# Binder swaps against a PhoU domain-containing protein

Target, a PhoU domain-containing protein: MSEHLGKQFDRELEPVRSRILQMGGLAETQLLAAIDAFSAGNVEAMQRVIGAGKAIDEAFNAILRQLITDMTENRRATSEALDIIRIARAIERVGDHTANIAKNVIYIVSGVDVRHAGAARKETQQA

Starting minibinder: NKFDKYRDAIKDDLKEGMEIAENSDSENKKLYKEAYSLFKYLEKLLDDSEFDVDDKEKKKKKKKK

Here is the predicted structure of the unmutated complex.
Amino acid sequence: MSEHLGKQFDRELEPVRSRILQMGGLAETQLLAAIDAFSAGNVEAMQRVIGAGKAIDEAFNAILRQLITDMTENRRATSEALDIIRIARAIERVGDHTANIAKNVIYIVSGVDVRHAGAARKETQQA
Amino acid sequence: NKFDKYRDAIKDDLKEGMEIAENSDSENKKLYKEAYSLFKYLEKLLDDSEFDVDDKEKKKKKKKK
């Protein structure tokens, strides 16, 4: 139970918790979109799934910066910060693998290997 | 089939996240309960998805013998 005045500002000034929840929502939305796009073979939707990974990466980096600041200012025990980092990293890895699924679906449906599209295009253009 | 390794990697990451959240002694228990619920929900989504439902379900005639 929160003290109203302090807890109200803690919720909005508790950036690590807020960032974790936001990152989790991004990963949830991304995974749901990937599941739906997978069922439909929808390349355009899979491109959006890949693009969603950037926001997840940015959220992870923001969490890292905040936790480093918290530890430097002795606002958080190191063991707690490490646990939060591991949680955030699990979410980030979910996003990375979800994006990899999307890249492979695009390859299967369109014949374009977007994980290696740069190499393939270079080979074609350089010939 | 090519998606098995990514699906399995996601499941491993979710299980690791759930273990960390469940075993944390942090005073911020609300965060860890919310993280655990998130990972559990994502695991259910993945288990119910076509990523997990494969040709084995459609080829259940091969299994029935």

All structures and effects on binding described here were computed, and none was measured in an experiment.

## Leu31Glu

Leu31Glu, in the binder's second helix, was predicted to weaken binding greatly compared with the starting design, the initial reference. Leucine had lain against target Arg17, Ile20 and Ile84, whereas glutamate kept only Arg17, and binder Ser26 lost its hydrogen bond to target Glu80. In this setting, a carboxylate near arginine apparently could not repay the lost hydrophobic contact.

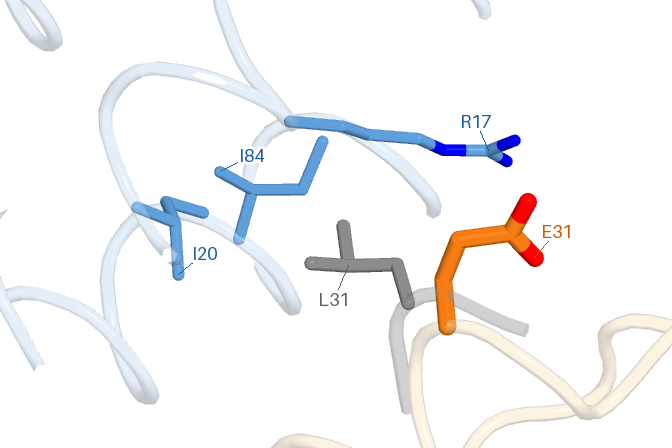
Leu31Glu, with the old side chain in gray, the new one in orange, and target Arg17, Ile20 and Ile84 in blue. Dashes in these pictures mark polar contacts in a single prediction; the discussion ignores those that don't recur across predictions.

## Phe3Leu, Gly17Met and Tyr32Trp

With Phe3Leu, Gly17Met and Tyr32Trp, the modelled interface deteriorated sharply. In the first helix, the smaller Leu3 no longer reached target Asn104 or Ile108. Met17 settled against target Arg86, Ile87 and Ala90, but nearby binder Leu14 and Ile20 lost contacts, which suggested crowding. Trp32, in the second helix, gave up target Ile84. No single swap could be blamed.

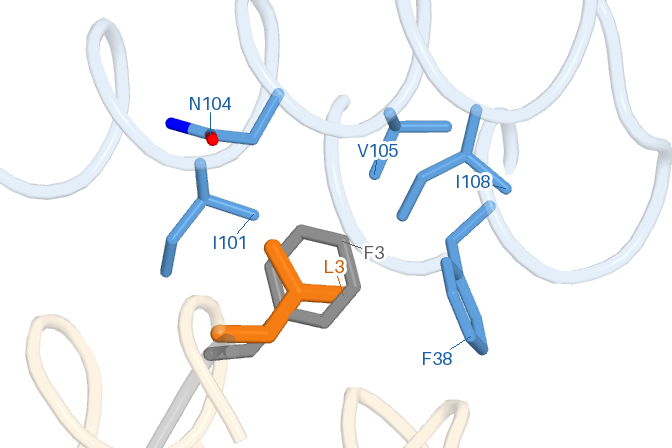
Phe3Leu beside target Phe38, Ile101, Asn104, Val105 and Ile108.

## Asp52Ile

Asp52Ile left predicted binding essentially unchanged. Neither side chain at this binder loop position made lasting contact with the target, and the swap was not kept.

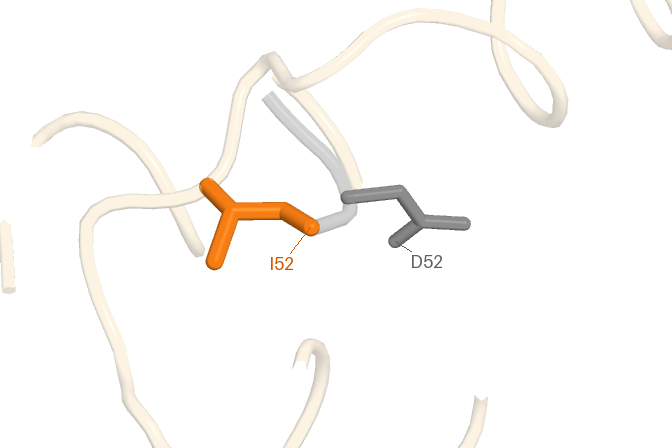
Asp52Ile, with the old binder overlaid on the new pose and no target residue close enough to draw.

## Asp55Lys

The charge reversal Asp55Lys was predicted to be neutral. This third-helix position stayed clear of the target with either charge. A hydrogen bond appeared between binder Asp13 and target His97, without evident benefit.

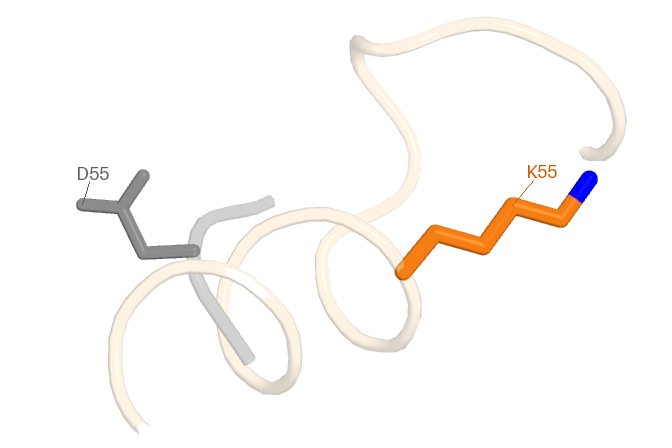
Asp55Lys, with the old binder laid onto the new pose and no target residue in range.

## Lys30Val

The Lys30Val mutant ranked level with the reference. Valine preserved the second helix's contact with target Arg17 at this position while removing a positive charge beside it, so that repulsion had probably cost little.

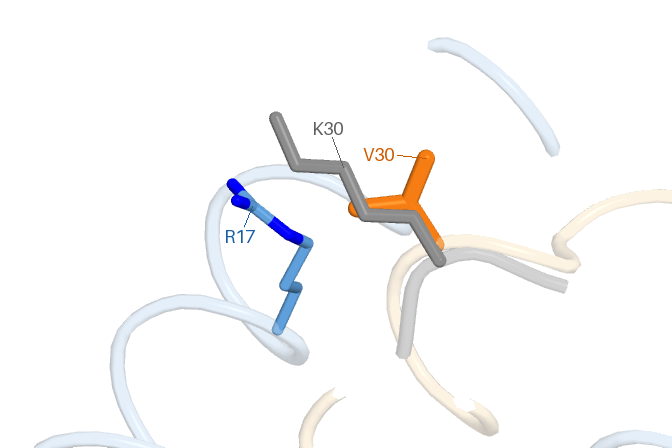
Lys30Val next to target Arg17.

## Lys61Glu

Predicted binding was about the same after Lys61Glu. Neither lysine nor glutamate engaged the target steadily from this part of the third helix, which probably made the charge unimportant.

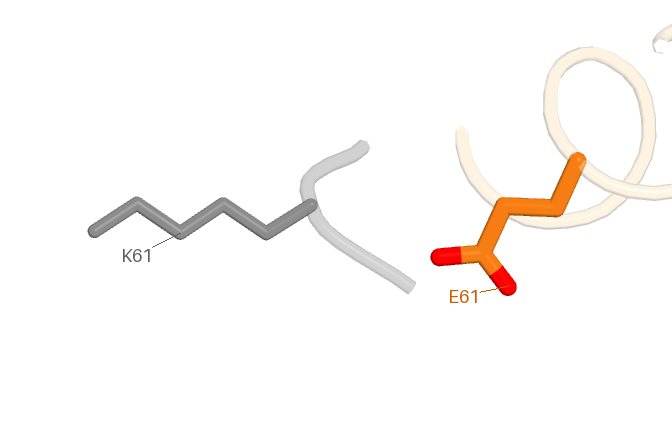
Lys61Glu, with the old binder superposed on the new pose and no target residue nearby.

## Asp13Thr, Glu34Arg and Glu50Asp

Together, Asp13Thr, Glu34Arg and Glu50Asp greatly reduced predicted binding. In the reference, binder Asp13 and Glu34 formed salt bridges with target Arg93 and Arg17, respectively, and the loop residue Glu50 rested on target Phe38. The mutant could not be placed reliably, so its contacts were unknown. Removing acidic partners from both arginines, and facing one with another positive charge, was a plausible but unconfirmed cause.

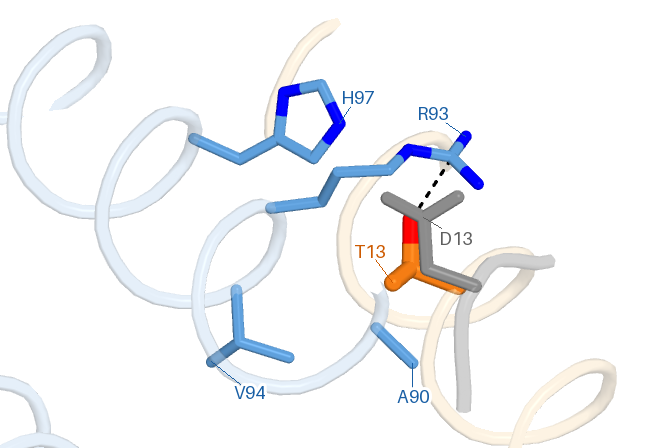
Asp13Thr with target Ala90, Arg93, Val94 and His97.

## Leu42Val

Leu42Val was predicted to weaken binding. From the second helix, leucine had packed against target Glu28 and Leu31, while valine only grazed target Leu31 and Val94. Valine is just as nonpolar but shorter, so reach seemed to matter here. Its poorer fit to helical backbones may also have contributed.

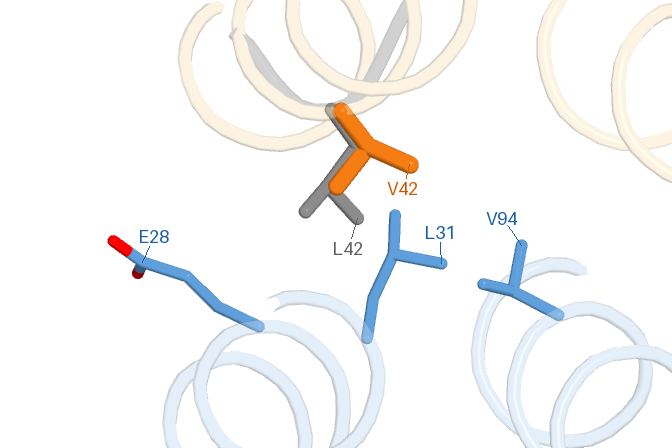
Leu42Val facing target Glu28, Leu31 and Val94.

## Ala21Ser

Ala21Ser, in the first helix, was predicted to be neutral. Both small side chains merely brushed target Ile87. Binder Asn28 gained a hydrogen bond to target Glu80 while binder Leu31 slipped off target Ile20 and Ile84, changes that may have offset each other.

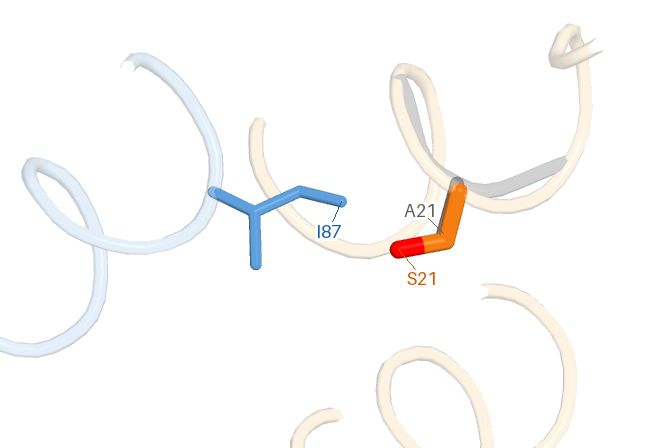
Ala21Ser near target Ile87.

## Ser24Trp, Glu34Trp and Ala35Ile

The mutant carrying Ser24Trp, Glu34Trp and Ala35Ile ranked far lower. The larger side chains did add contact, with Trp24 lying on target Glu80 and Asp83 and Ile35 reaching target Ile20. However, Trp34 could not keep the salt bridge to target Arg17, and binder Tyr6 lost its hydrogen bond to target Asn104. Lost polar pairing or excess bulk may have outweighed the gains, but the swaps were not separated.

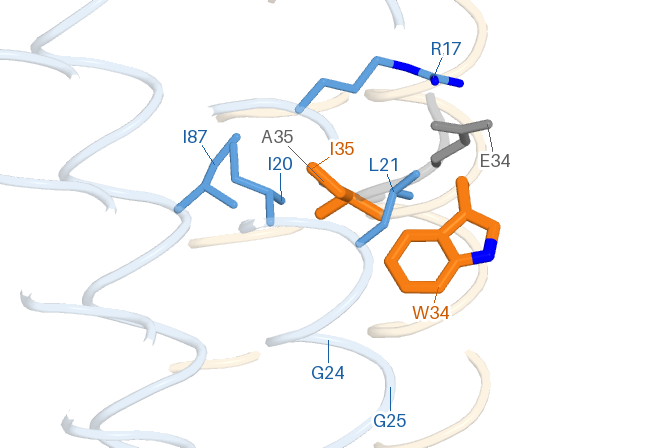
Glu34Trp and Ala35Ile among target Arg17, Ile20, Leu21 and Ile87.

## Asn28Gly, Leu38Met and Phe51Pro

The combination of Asn28Gly, Leu38Met and Phe51Pro was predicted to be strongly deleterious. Binder position 28 remained marginal, and Met38 kept leucine's contacts with target Gly24 and Ile91. The conspicuous change was in the loop, where Phe51 had nestled among target Ala34, Ile35, Phe38 and Ile101 and proline held none of them. Vacating that hydrophobic patch was the likeliest cause, though it was not tested alone.

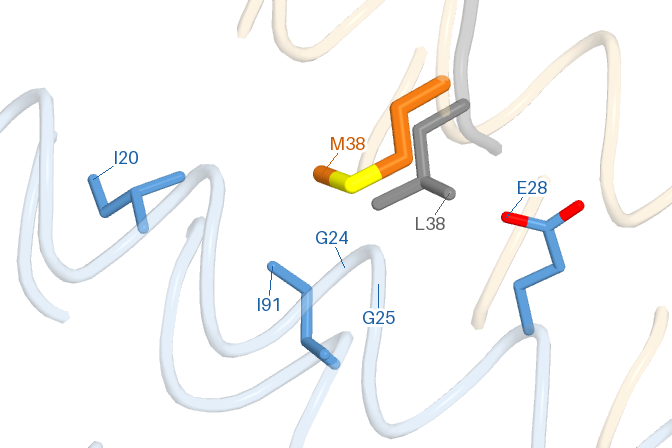
Leu38Met with target Ile20, Gly24, Gly25, Glu28 and Ile91.

## Ser24Tyr, Lys56Leu and Lys63Leu

The combination of Ser24Tyr, Lys56Leu and Lys63Leu was predicted to strengthen binding, and this mutant became the reference. In the first helix, Tyr24 lay across target Glu80 and Asp83, where serine had hardly reached. In the third helix, Leu56 met target Phe38, Val105 and Ile108, a nonpolar surface that lysine had not engaged. Binder Lys60 also gained a hydrogen bond to the backbone of target Ile108, while Leu63 only skimmed target Gly41 and Val109. The benefit probably came from extending the interface and recruiting the third helix, but the credit belonged to the set.

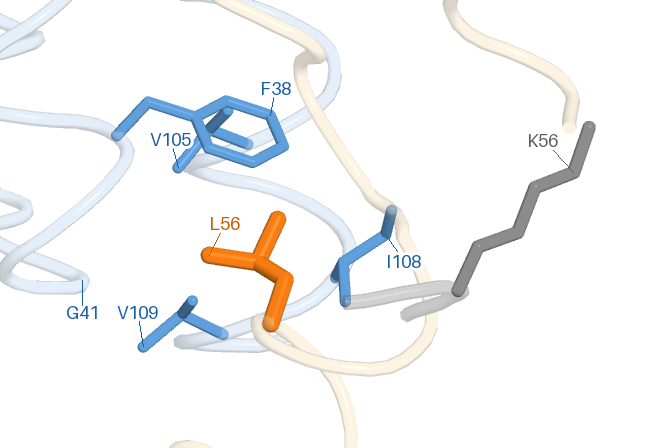
Lys56Leu with target Phe38, Gly41, Val105, Ile108 and Val109, the old binder overlaid on the new pose.

## Phe3Leu

On the new reference, Phe3Leu left predicted binding about the same and was not adopted. Leucine kept target Phe38 and Asn104 but lost Ile101, Val105 and Ile108. Binder Val53 picked up target Ile108 and, with Leu56 now present, may have compensated. The aromatic ring appeared dispensable in this background.

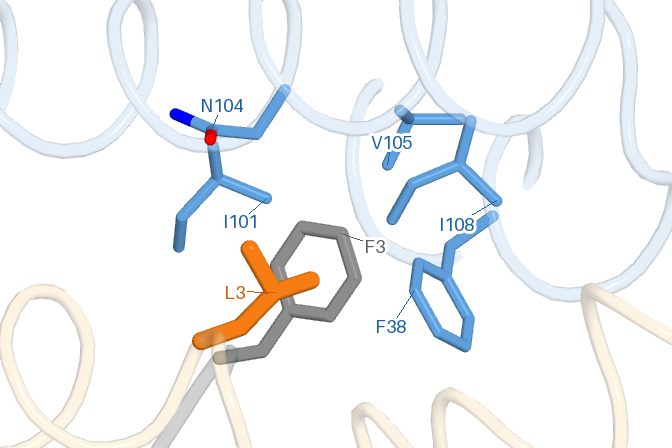
Phe3Leu against target Phe38, Ile101, Asn104, Val105 and Ile108.

## Tyr6Val, Ile20Asp and Leu31Gln

Predicted binding was much reduced by Tyr6Val, Ile20Asp and Leu31Gln, and no dependable bound arrangement emerged. Binder Tyr6 had contacted target Asn100 and Ile101 and hydrogen-bonded to Asn104. Binder Ile20 had rested on target Arg86 and Ile87, and binder Leu31 on target Arg17 and Ile84. Smaller or more polar side chains probably removed too much packing at once, though each swap's share was unknown.

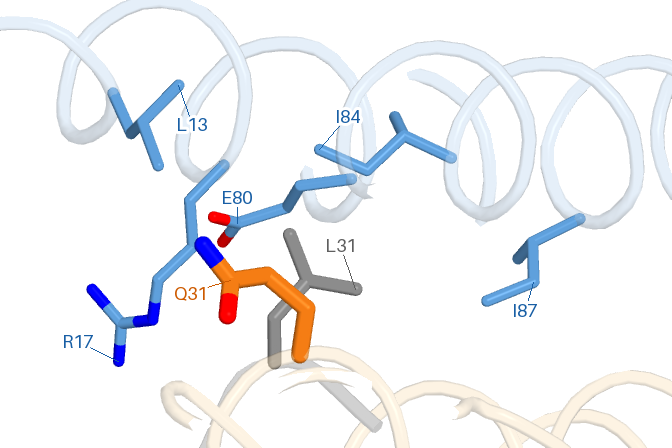
Leu31Gln with target Leu13, Arg17, Glu80, Ile84 and Ile87.

## Leu31Glu

Leu31Glu, made on the reference containing Tyr24, Leu56 and Leu63, improved predicted binding and was carried forward. Glutamate stayed against target Arg17 and exchanged target Ile84 for Leu21. Binder Lys29 replaced Lys30 beside that arginine, and binder Ile10 gained contact with target Leu31.

An acid may suit the surroundings of target Arg17, although Glu31 formed no salt bridge. Because the same swap had ranked far lower in the starting design, charge alone could not explain the result. The extended interface perhaps allowed a rearrangement that the original could not support.

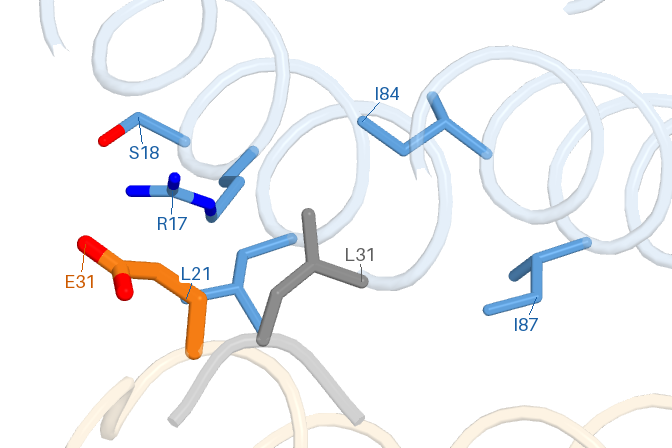
Leu31Glu beside target Arg17, Ser18, Leu21, Ile84 and Ile87.

## Tyr32Phe, Ala35Ile and Asp52Ile

With Tyr32Phe, Ala35Ile and Asp52Ile, the design ranked far lower, and its placement on the target was uncertain. In the reference, binder Tyr32 touched target Arg17 and Ile87 and hydrogen-bonded to Glu80, while binder Ala35 and Asp52 only grazed target Leu21 and Phe38, respectively. Losing the hydroxyl or adding bulk could have mattered, but this mutant could not distinguish among the swaps.

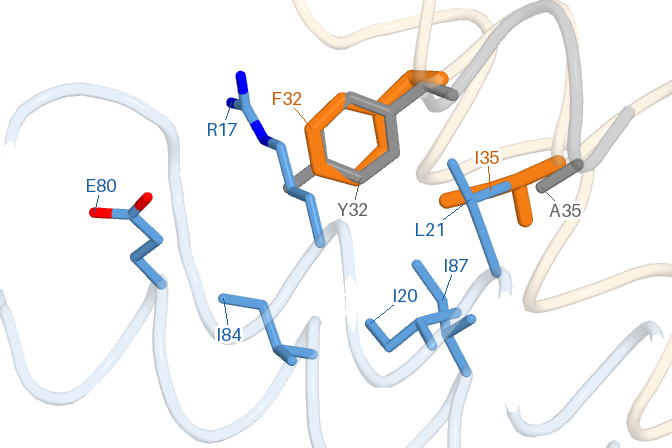
Tyr32Phe and Ala35Ile with target Arg17, Ile20, Leu21, Glu80, Ile84 and Ile87.

## Asp52Ile

Asp52Ile alone was predicted to be strongly deleterious in the current reference and yielded no trustworthy complex. The swap, neutral in the starting design, could therefore have been enough to account for the preceding result. Aspartate's faint contact with target Phe38 did not explain so large an effect. One possibility was that the loop's shape mattered more once the third helix lay on the target.

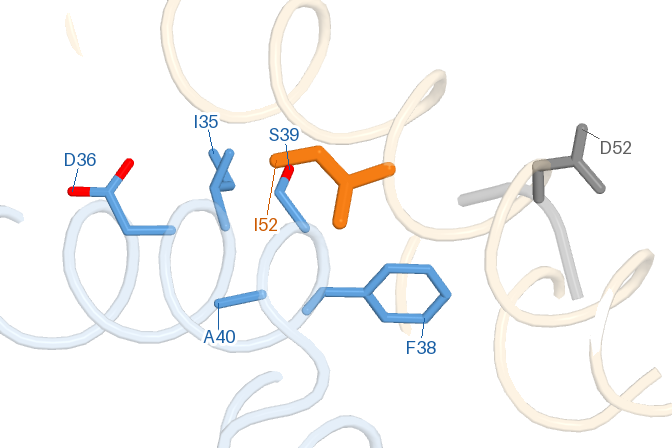
Asp52Ile, with the mutant laid onto the earlier design's pose, near target Ile35, Asp36, Phe38, Ser39 and Ala40.

## Lys59Ile

After Lys59Ile, in the third helix, the modelled interface deteriorated markedly. Lysine had lain along target Ser39 and Ala40 and hydrogen-bonded to the Ser39 backbone. Isoleucine, whose side chain cannot donate such a bond, shifted to target Ala40 and Gly41, and binder Tyr24 lost its hydrogen bond to target Asp83. Gains elsewhere, including a salt bridge from binder Glu34 to target Arg17, did not compensate, suggesting that Lys59 helped hold the binder in register.

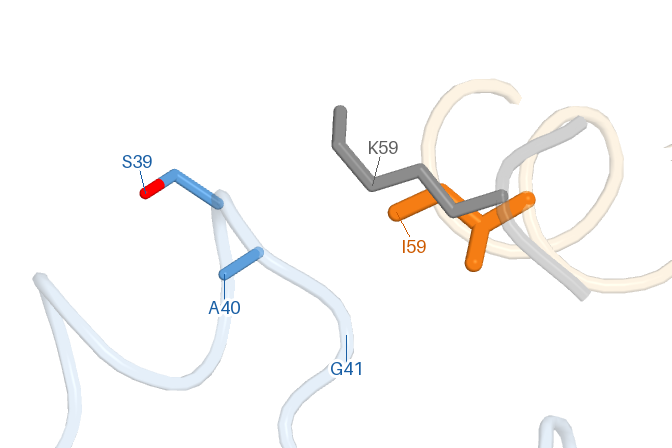
Lys59Ile next to target Ser39, Ala40 and Gly41.

## Tyr32Phe, Asp47Glu and Lys65Gln

Tyr32Phe, Asp47Glu and Lys65Gln together were predicted to weaken binding greatly. Binder positions 47 and 65 had no persistent target contact before or after. Phe32 gained target Ile20 and Ile84 but lost tyrosine's hydrogen bond to Glu80, and binder Tyr24 moved its own hydrogen bond from target Asp83 to Glu80. The missing hydroxyl was the most plausible cause, although Tyr32Phe was never tested by itself.

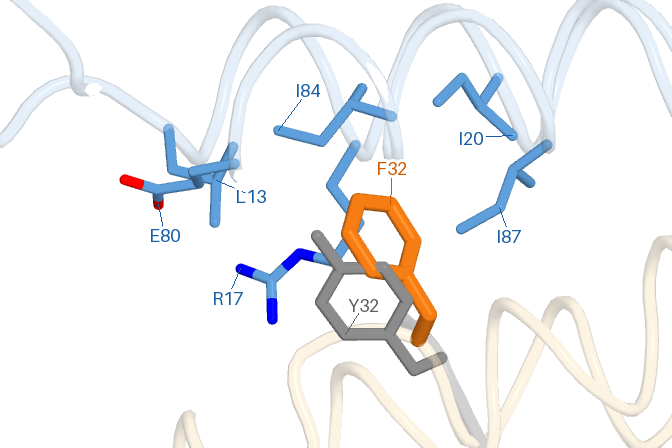
Tyr32Phe among target Leu13, Arg17, Ile20, Glu80, Ile84 and Ile87.

## The final design and what the predictions favored

The best design carried Ser24Tyr, Leu31Glu, Lys56Leu and Lys63Leu. It ranked far higher than the start, and its interface was modelled with confidence.

Final sequence: NKFDKYRDAIKDDLKEGMEIAENYDSENKKEYKEAYSLFKYLEKLLDDSEFDVDDLEKKKKKLKK

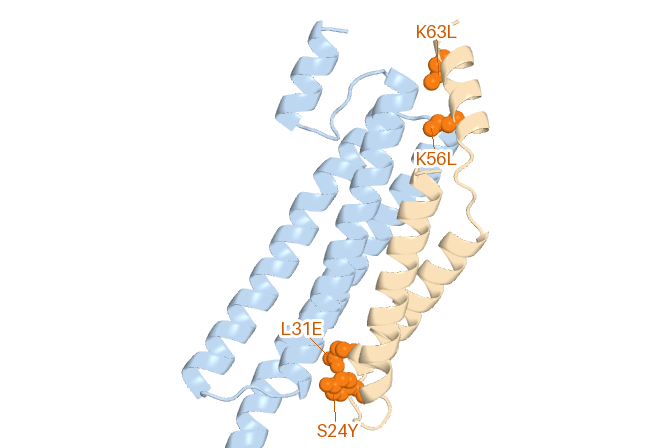
The whole final complex, with the target in pale blue, the binder in pale orange and the side chains that differ from the start as orange spheres.

The predictions favored broad hydrophobic coverage of the target's helices. Binder Ile10, Leu14, Ile20, Phe39 and Leu42 covered target Leu31, Ile87, Ile91 and Val94, with leucine preferred to the shorter valine at binder position 42. Binder Phe3, Phe51 and Leu56 gathered around target Phe38 and the adjoining Ile101, Val105 and Ile108. Leucine was tolerated at binder position 3 in a design containing Leu56.

Around that core, the favored design placed specific polar partners. Binder Asp13 and Glu16 paired with target Arg93, Tyr24 and Tyr32 hydrogen-bonded to target Asp83 and Glu80, and Lys59 and Lys60 reached the target backbone at Ser39 and Ile108. Of these, only Lys59 was supported by a single swap.

The predictions argued against isoleucine at binder positions 52 and 59 once the third helix was engaged. Less directly, through combined swaps, they argued against removing the Phe51 ring, the Tyr32 hydroxyl or the acids facing the target's arginines. They favored glutamate at binder position 31 only in the extended interface, so a swap's predicted value did not always transfer from one background to another.